This site on the ParE toxin of the Algoriphagus parDE toxin-antitoxin system poses a mixed chemical problem. Its helices present aliphatic and aromatic side chains among charged ones, and an adjoining strand offers backbone hydrogen bonding. A binder has to cover the nonpolar surface without stranding polar groups away from water or a partner.

Target sequence: MNHQVLLKPEAEIDLREIFEWYDGKMLGLGDKFLEDFYSKINQVKNFPHSYQVHYKKFRFAFLTKFPVSIHFVIEERRVAVLGIFPTAGNPANWS

The starting binder is a 121-residue nanobody: QVQLVETGGGLVQPGGSLRLSCTASGYIFILYGMNWVRQAPGKGLEWLSGISNDGSSTYYVDSVKGRFTISRDNAKNTLYLQMNSLQPDDTAVYFCARAGYIGDVGDMAYWGQGTQVTVSS

Computed backbone of the complex, before any changes:
């Protein structure tokens, strides 16, 4: 059953910063990151309960091509994305 | 921060046309659907039209269908409303609004300041 996806304000900032970081490394790389992100969001949207609860209600989904995780909770009929973070081993200069 | 700035309003005679623009910043424009909403003097908000994030779906309230055309240019982070055959009761402040959820037009969460459209002889 589909859930609508809400990016909380902090997650919107996270996403934009990661996009800008990748696009700053190579023009167009930010777009490829967004493709990976959107593909994963659609999987989460369709099957949000298939992701294991780790701490309290928090769940993590990992992008396929980029070392980035999506942190979310399931609310009523929506998925609330609380943060978007580089996974362990990403460049140390993530701001 | 999300910012939406409407332009293109003005005074026009009945039967005339205007094109409104909404320039978006502070977020990734291509992830969200966008809407046009208006508020006539002394009235509540009226949803007019919506367009999905990739532009593949467009929606209109019956009263503007055939007269108004919504479009977006994702390369320029800009939403448009082409308004034709304007009548006095189209007089209103027109707002663009970003959807709250990724993909489609619902749950309008962020709004611009609006642009005045006045249709009178």
């Amino acid at each position: 059953m589909n859930h609508q996806v809400l990016l909380k304000p902090e997650a919107e900032i996270d996403l934009r910063e990661i996009f800008e970081w990748y696009d700053g490394k190579m023009l167009g790389l930010g777009d490829k990151f967004l493709e990976d992100f959107y593909s994963k969001i659609n999987q989460v949207k369709n099957f949000p309960h298939s992701y294991q609860v780790h701490y309290k209600k928090f769940r993590f989904a990992f992008l396929t091509k980029f070392p980035v995780s999506i942190h979310f909770v399931i609310e009523e009929r929506r998925v609330a994305v609380l943060g978007i973070f580089p996974t362990a081993g990403n460049p140390a200069n993530w701001s | 921060q999300v910012q939406l700035v409407e332009t293109g309003g003005g005074l026009v005679q009945p039967g005339g046309s205007l094109r409104l623009s909404c320039t978006a910043s502070g977020y990734i424009f291509i992830l969200y659907g966008m809407n046009w909403v208006r508020q006539a003097p002394g009235k509540g908000l009226e949803w007019l039209s919506g367009i999905s994030n990739d532009g593949s779906s467009t929606y209109y309230v019956d009263s503007v269908k055939g007269r108004f055309t919504i479009s977006r240019d994702n390369a320029k982070n800009t939403l448009y409303l082409q308004m034709n055959s304007l009548q006095p009761d189209d007089t209103a402040v027109y707002f663009c609004a970003r959807a709250g959820y990724i993909g489609d037009v619902g749950d309008m969460a962020y709004w611009g300041q609006g642009t005045q459209v006045t249709v009178s002889s």

All complexes described here are models, and the binding outcomes are predicted from them rather than measured. Numbering is sequential along each chain and follows no antibody scheme. Each variant is made from, and compared with, the best design so far, called the baseline.

## Variant 1: Tyr32 and Tyr110

Changing Tyr32 to His and Tyr110 to Val probably impairs binding. In the baseline, Tyr32 in the binder's CDR1 loop hydrogen-bonds to target Glu12, while Tyr110 in CDR3 makes no lasting contact. The variant cannot be placed reliably on the target. The shorter histidine may fail to reach Glu12, though either substitution could be responsible.

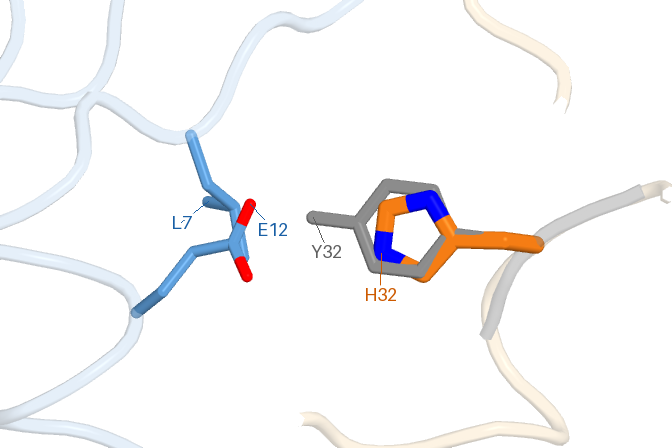
Tyr32 to His, overlaid on the baseline pose, with the old side chain gray, the new one orange and target Leu7 and Glu12 blue. Each close-up shows one of several predicted models, with close polar atoms joined by dashes; the text goes by what most predictions agree on, which may be fewer bonds.

## Variant 2: Gly100 and Tyr101

What Gly100 to Glu and Tyr101 to Leu do, basically, is reduce predicted binding. In the baseline's CDR3, Gly100 grazes the target strand, and Tyr101 lies against target Gln4, Val5, Leu6 and Arg78. Leucine may cover that surface less well than a flat ring, but the variant yields no dependable structure to confirm this.

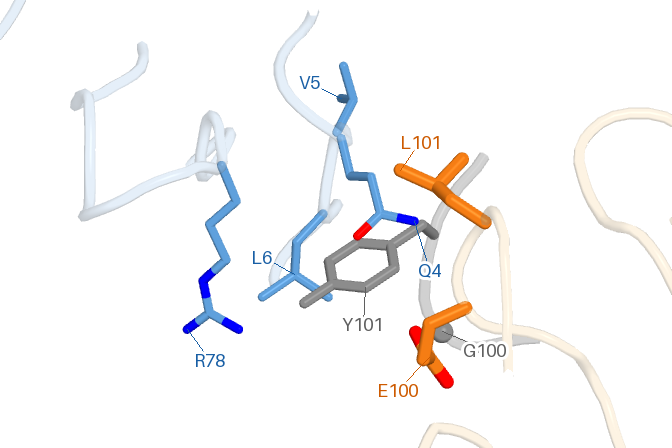
Tyr101 to Leu and Gly100 to Glu, overlaid on the baseline pose beside target Gln4, Val5, Leu6 and Arg78.

## Variant 3: Asn53 and Tyr101

Following Asn53 to Phe and Tyr101 to Leu, the modelled complex is less stable. Asn53, in CDR2, only brushes target Tyr38 beforehand, and the new contacts are uncertain. Leu101 is shared with the previous variant, which casts suspicion on the loss of tyrosine without isolating it.

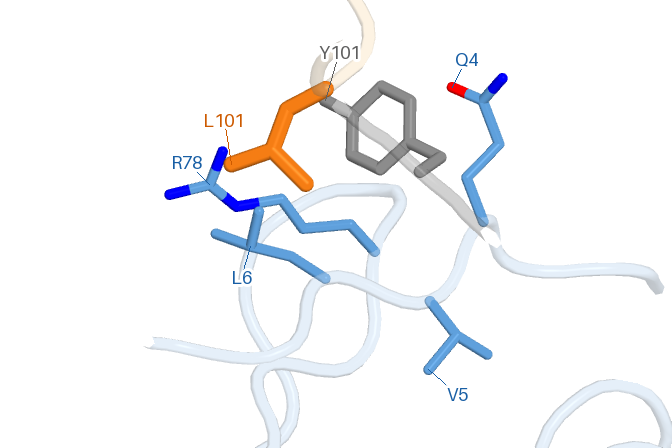
Tyr101 to Leu, superimposed on the baseline pose near target Gln4, Val5, Leu6 and Arg78.

## Variant 4: Tyr32 and Ile102

The predicted affinity conferred by Tyr32 to Gly and Ile102 to Leu trails the baseline's. Ile102, in CDR3, forms a backbone-to-backbone hydrogen bond with target Val5 and nestles against Val5, Leu7 and Tyr38. Leucine branches differently, and glycine at 32 has no side chain to offer target Glu12. Either could matter, and no clear binding geometry emerges.

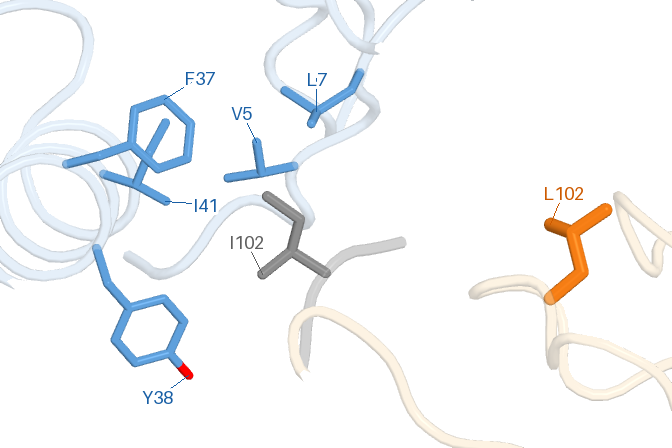
Ile102 to Leu, overlaid on the baseline pose among target Val5, Leu7, Phe37, Tyr38 and Ile41.

## Variant 5: Ile30 and Arg98

Changing Ile30 to Leu and Arg98 to Asn is expected to impair binding, so the starting design remains the baseline. There, Ile30 in CDR1 skims target Leu34, and Arg98 in CDR3 forms a salt bridge with target Glu12. A short, neutral asparagine cannot preserve that charge pair, but the paired substitution and an unresolved pose leave the cause open.

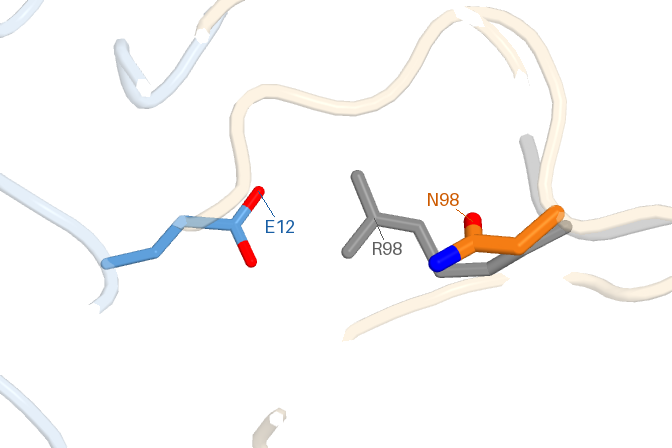
Arg98 to Asn, superimposed on the baseline pose with target Glu12.

## Variant 6: Ile28

What Ile28 to Phe does, in essence, is boost predicted binding. Isoleucine at this CDR1 position touches target Leu15, Arg16 and Leu34. Phenylalanine instead lies along Glu12, Arg16 and Phe19, on successive helical turns, and adds a backbone hydrogen bond to Glu12. Its broad ring plausibly suits both the aromatic Phe19 and the nonpolar stems of the charged residues.

Elsewhere, binder Leu31 and Asn53 settle against target Tyr38, while binder Tyr101 leaves target Arg78. This variant becomes the baseline.

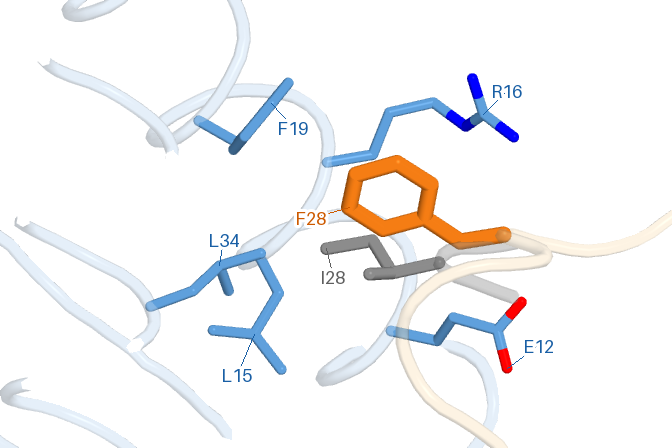
Ile28 to Phe, with target Glu12, Leu15, Arg16, Phe19 and Leu34.

## Variant 7: Asn53 and Met108

Following Asn53 to Gln and Met108 to Leu, the complex is predicted to be more stable. The longer glutamine rests on target Tyr38 as asparagine does, and position 108 in CDR3 has no persistent target contact with either side chain. The contacts do not explain the gain. Both substitutions are carried forward.

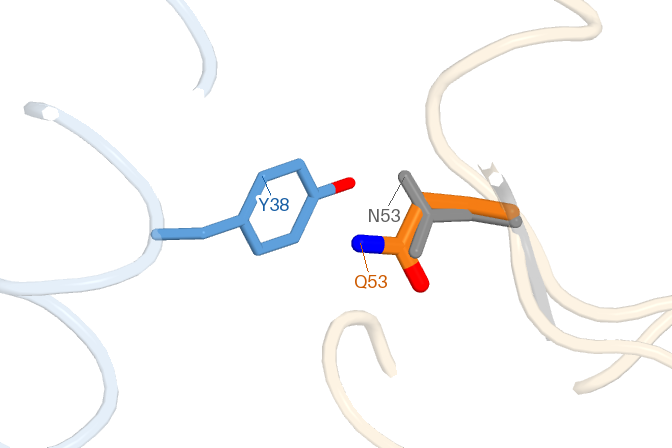
Asn53 to Gln, beside target Tyr38.

## Variant 8: Tyr27 and Tyr32

With Tyr27 to Phe and Tyr32 to Met, computed affinity falls far behind the baseline's, and the binder finds no convincing placement. Tyr27 in CDR1 makes a backbone hydrogen bond with target Arg16, which phenylalanine could in principle retain. Methionine cannot replace the hydroxyl that Tyr32 offers target Glu12, making position 32 the likelier cause.

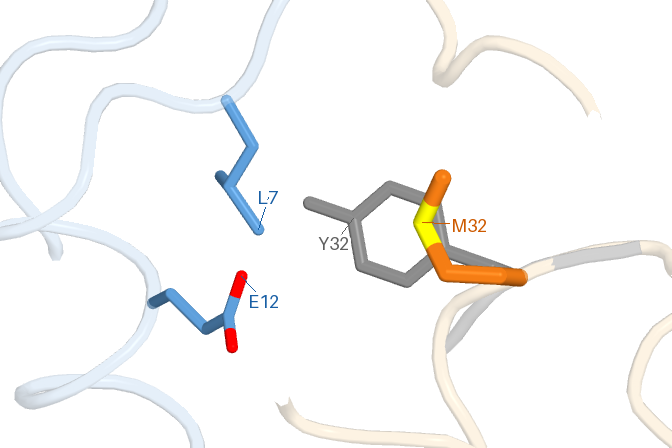
Tyr32 to Met, overlaid on the baseline pose near target Leu7 and Glu12.

## Variant 9: Tyr32

Tyr32 to Asp is predicted to impair binding severely. It replaces a hydrogen-bond donor to target Glu12 with a short acid that may repel it, although the resulting geometry is uncertain. This substitution isolates position 32. Since the histidine, glycine and methionine variants also lose ground, the common problem is plausibly the loss of tyrosine's reach and hydroxyl.

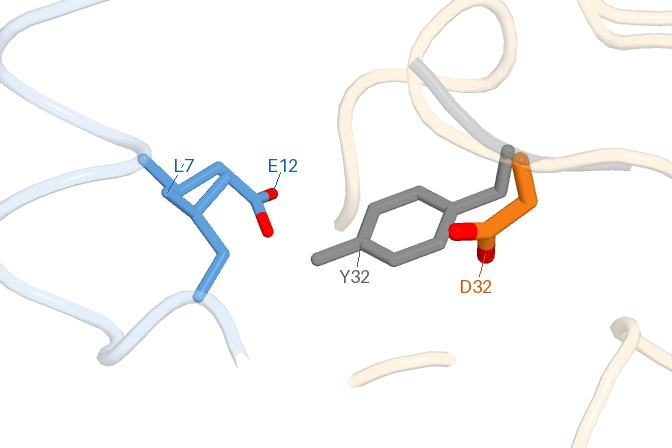
Tyr32 to Asp, superimposed on the baseline pose near target Leu7 and Glu12.

## Variant 10: Phe28 and Ile102

What Phe28 to Ile and Ile102 to Val do is sharply reduce modelled binding. Ile28 touches target Leu15, Arg16, Phe19 and Leu34 but gives up Glu12. Val102 keeps the backbone bond to target Val5 yet no longer reaches Phe37 or Ile41. Neighbouring CDR1 contacts disappear too, and new hydrogen bonds from binder Gln53 to target Tyr38 and binder Asp104 to target Gln4 apparently do not compensate.

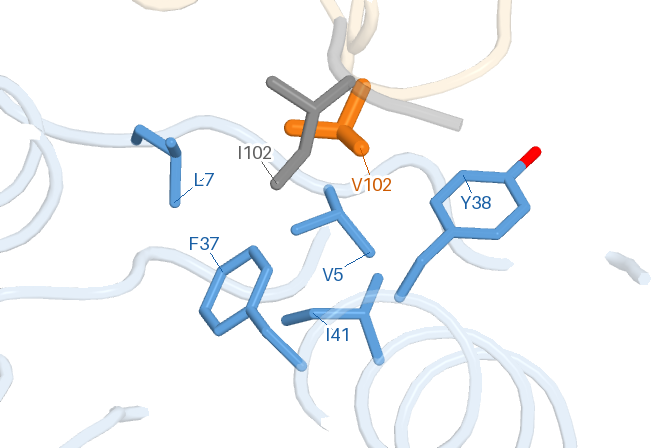
Ile102 to Val, among target Val5, Leu7, Phe37, Tyr38 and Ile41.

## Variant 11: Phe28

Following Phe28 to Ile alone, the modelled complex is far less stable. Isoleucine contacts target Leu15, Arg16 and Leu34, losing Phe19 and Glu12. Binder Ile30 also leaves target Phe19, and binder Leu31 leaves target Glu12 and Leu15, suggesting that the ring helps seat the surrounding loop. Binder Gln53, Arg98 and Asp104 gain polar contacts, but these seem a poor exchange for the packing.

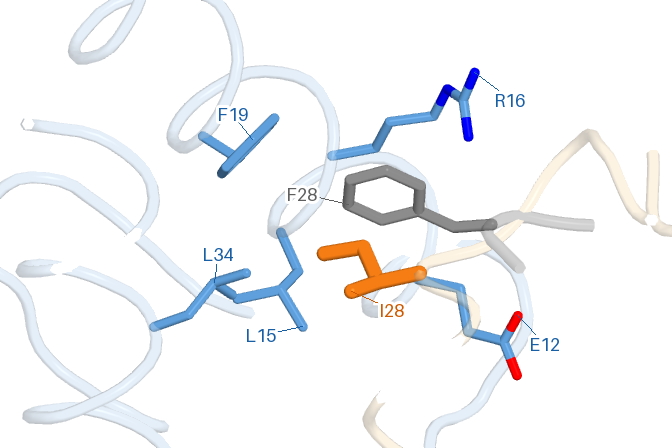
Phe28 to Ile, with target Glu12, Leu15, Arg16, Phe19 and Leu34.

## Variant 12: Gly100 and Tyr101

The affinity predicted for Gly100 to Met with Tyr101 to Leu lies far below the baseline's. Position 100 trades a glancing contact with target Leu6 for one with Arg78, and Leu101 retains tyrosine's partners, target Gln4, Val5 and Leu6. Farther along CDR3, Ile102 loses target Ile41, and Asp104 loses its salt bridge to target Lys45. The cost may therefore come from a shifted loop, despite added packing between binder Tyr32 and target Glu12.

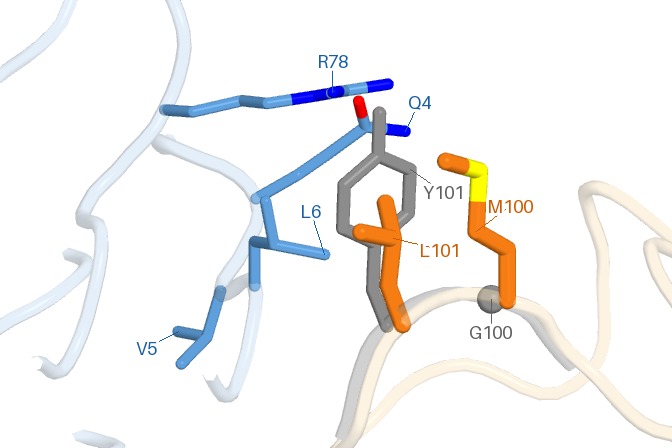
Tyr101 to Leu and Gly100 to Met, beside target Gln4, Val5, Leu6 and Arg78.

## Variant 13: Ile102

Ile102 to Val is expected to weaken binding greatly. Valine preserves the backbone bond to target Val5 and the packing against Val5 and Leu7, but loses Phe37, Tyr38 and Ile41. Hydrogen bonds gained by binder Ile30 and Asp104 do not rescue it. Isoleucine's extra carbon appears to let a single side chain span the target's strand and helix.

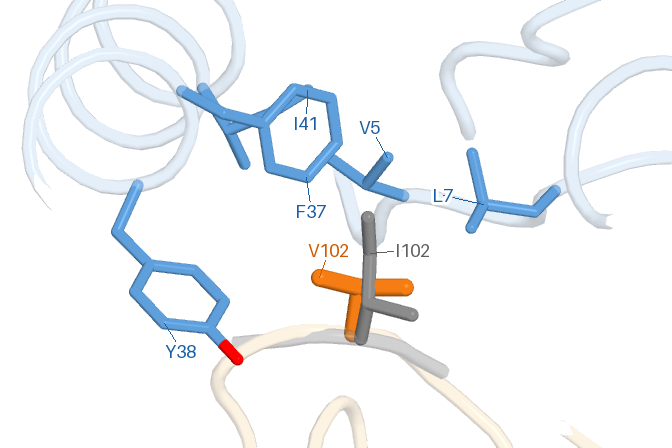
Ile102 to Val, with target Val5, Leu7, Phe37, Tyr38 and Ile41.

## Variant 14: Phe28 and Asp104

The basic effect of Phe28 to Glu and Asp104 to Ser is a steep drop in predicted binding. Glutamate puts an acid where the ring meets target Glu12 and Phe19, while serine removes the charge that pairs with target Lys45. Both are plausible liabilities, but there is no trustworthy pose and their effects cannot be separated.

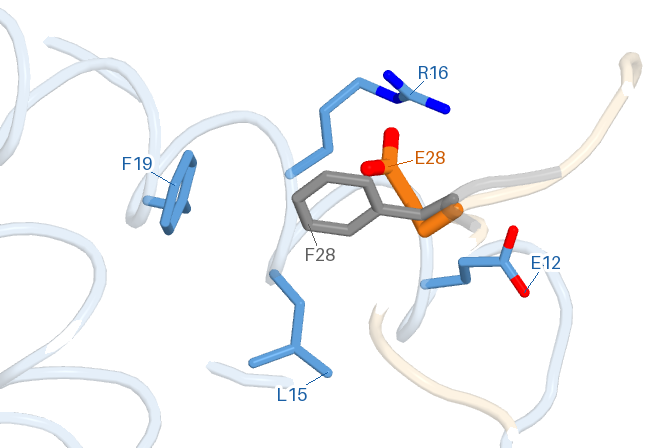
Phe28 to Glu, overlaid on the baseline pose near target Glu12, Leu15, Arg16 and Phe19.

## Variant 15: Leu31 and Gly100

Following Leu31 to Ile and Gly100 to Glu, the computed complex is more stable. In CDR1, Ile31 keeps target Leu15 and the backbone hydrogen bond to Tyr38, while exchanging packing against Glu12 and Tyr38 for the nonpolar Leu34. Binder Phe28 gains target Leu15, and binder Tyr32 now leans on target Glu12.

Glu100, like glycine, only grazes target Leu6. A snugger CDR1 is thus a reasonable explanation, though neither substitution is tested alone. Both enter the baseline, and the tolerance of Glu100 here points toward Leu101 as the problem in variant 2.

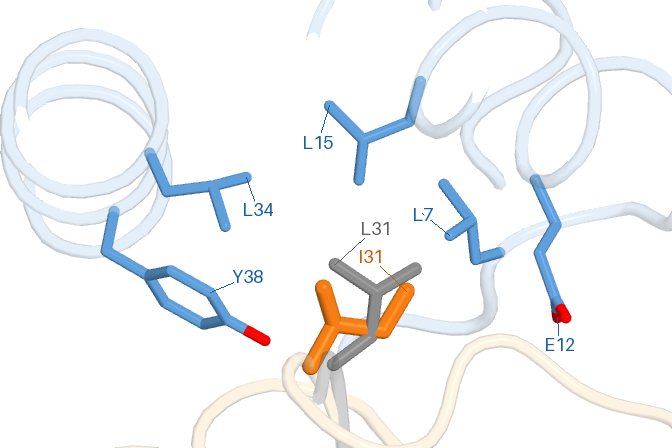
Leu31 to Ile, among target Leu7, Glu12, Leu15, Leu34 and Tyr38.

## Variant 16: Phe28 and Gln53

The predicted affinity conferred by Phe28 to Asp and Gln53 to Ile trails the baseline's by a wide margin. Aspartate is probably too short and polar to replace the ring along the target helix, and it may repel Glu12. Isoleucine could also disturb the contact Gln53 makes with target Tyr38, but the model is too uncertain to tell.

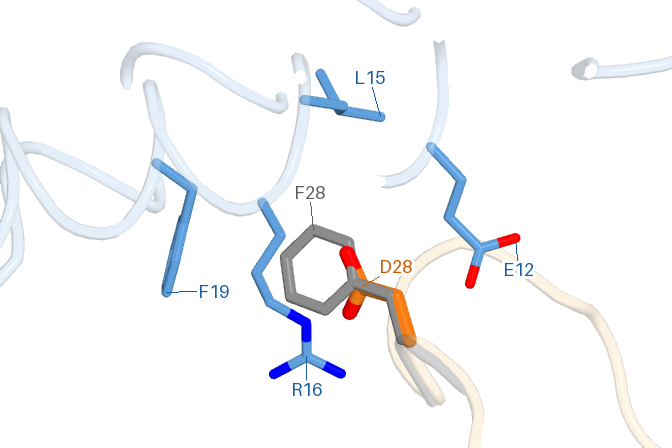
Phe28 to Asp, superimposed on the baseline pose near target Glu12, Leu15, Arg16 and Phe19.

## Variant 17: Phe28

Phe28 to Lys is predicted to impair binding severely, and the baseline stands. No reliable arrangement replaces the ring's contacts with target Glu12, Leu15, Arg16 and Phe19. Lysine could in principle pair with Glu12, but it would also lie near Arg16. Poor results with either charge and with isoleucine suggest that this patch prefers a broad, uncharged ring.

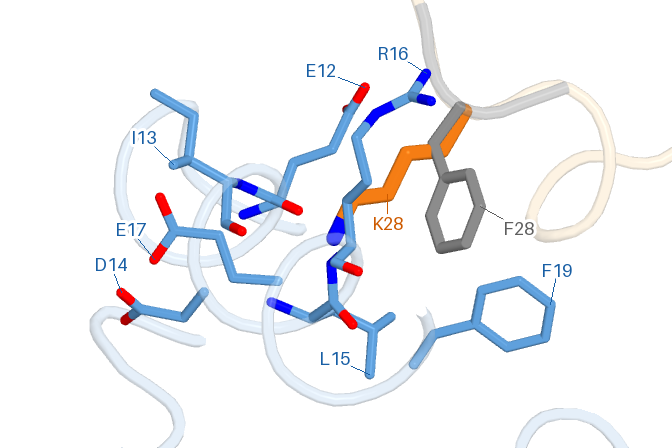
Phe28 to Lys, overlaid on the baseline pose beside target residues including Glu12, Leu15, Arg16 and Phe19.

## What the target wants

The best design overall is variant 15, which carries Ile28 to Phe, Leu31 to Ile, Asn53 to Gln, Gly100 to Glu and Met108 to Leu. It is predicted to bind far better than the start, with moderate confidence in the modelled interface.

Its sequence is: QVQLVETGGGLVQPGGSLRLSCTASGYFFIIYGMNWVRQAPGKGLEWLSGISQDGSSTYYVDSVKGRFTISRDNAKNTLYLQMNSLQPDDTAVYFCARAEYIGDVGDLAYWGQGTQVTVSS

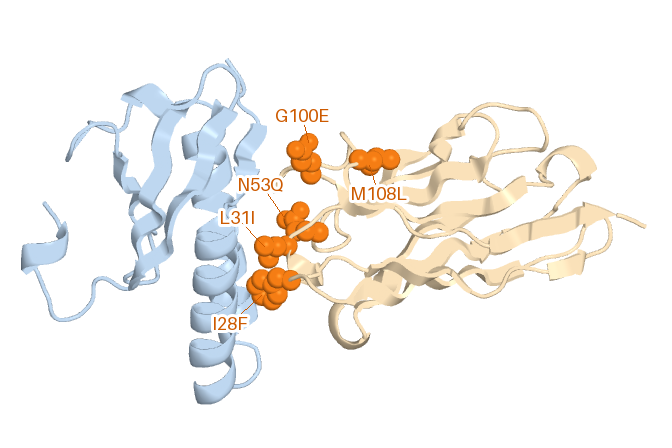
The whole final complex, with the target pale blue, the binder pale orange and side chains that differ from the start as orange spheres.

In CDR1, the predictions favor phenylalanine at 28 against the target helix from Glu12 to Phe19, and tyrosine at 32 to hydrogen-bond with Glu12. In CDR3, they favor isoleucine at 102, bonded through its backbone to target Val5 and long enough to reach Phe37, Tyr38 and Ile41. Single substitutions support each of these preferences.

Less direct evidence favors aliphatic side chains at binder positions 30 and 31, tyrosine at 101 over the target strand, glutamine at 53 against target Tyr38 and an acid at 104 opposite target Lys45. Binder Glu100 and Leu108 accompany gains but have no clear contact role.

The predictions argue against a charged or smaller side chain at 28, replacing the tyrosine at 32 or probably at 101, and shortening Ile102. At this site they favor keeping close nonpolar packing, even when giving it up brings new hydrogen bonds elsewhere.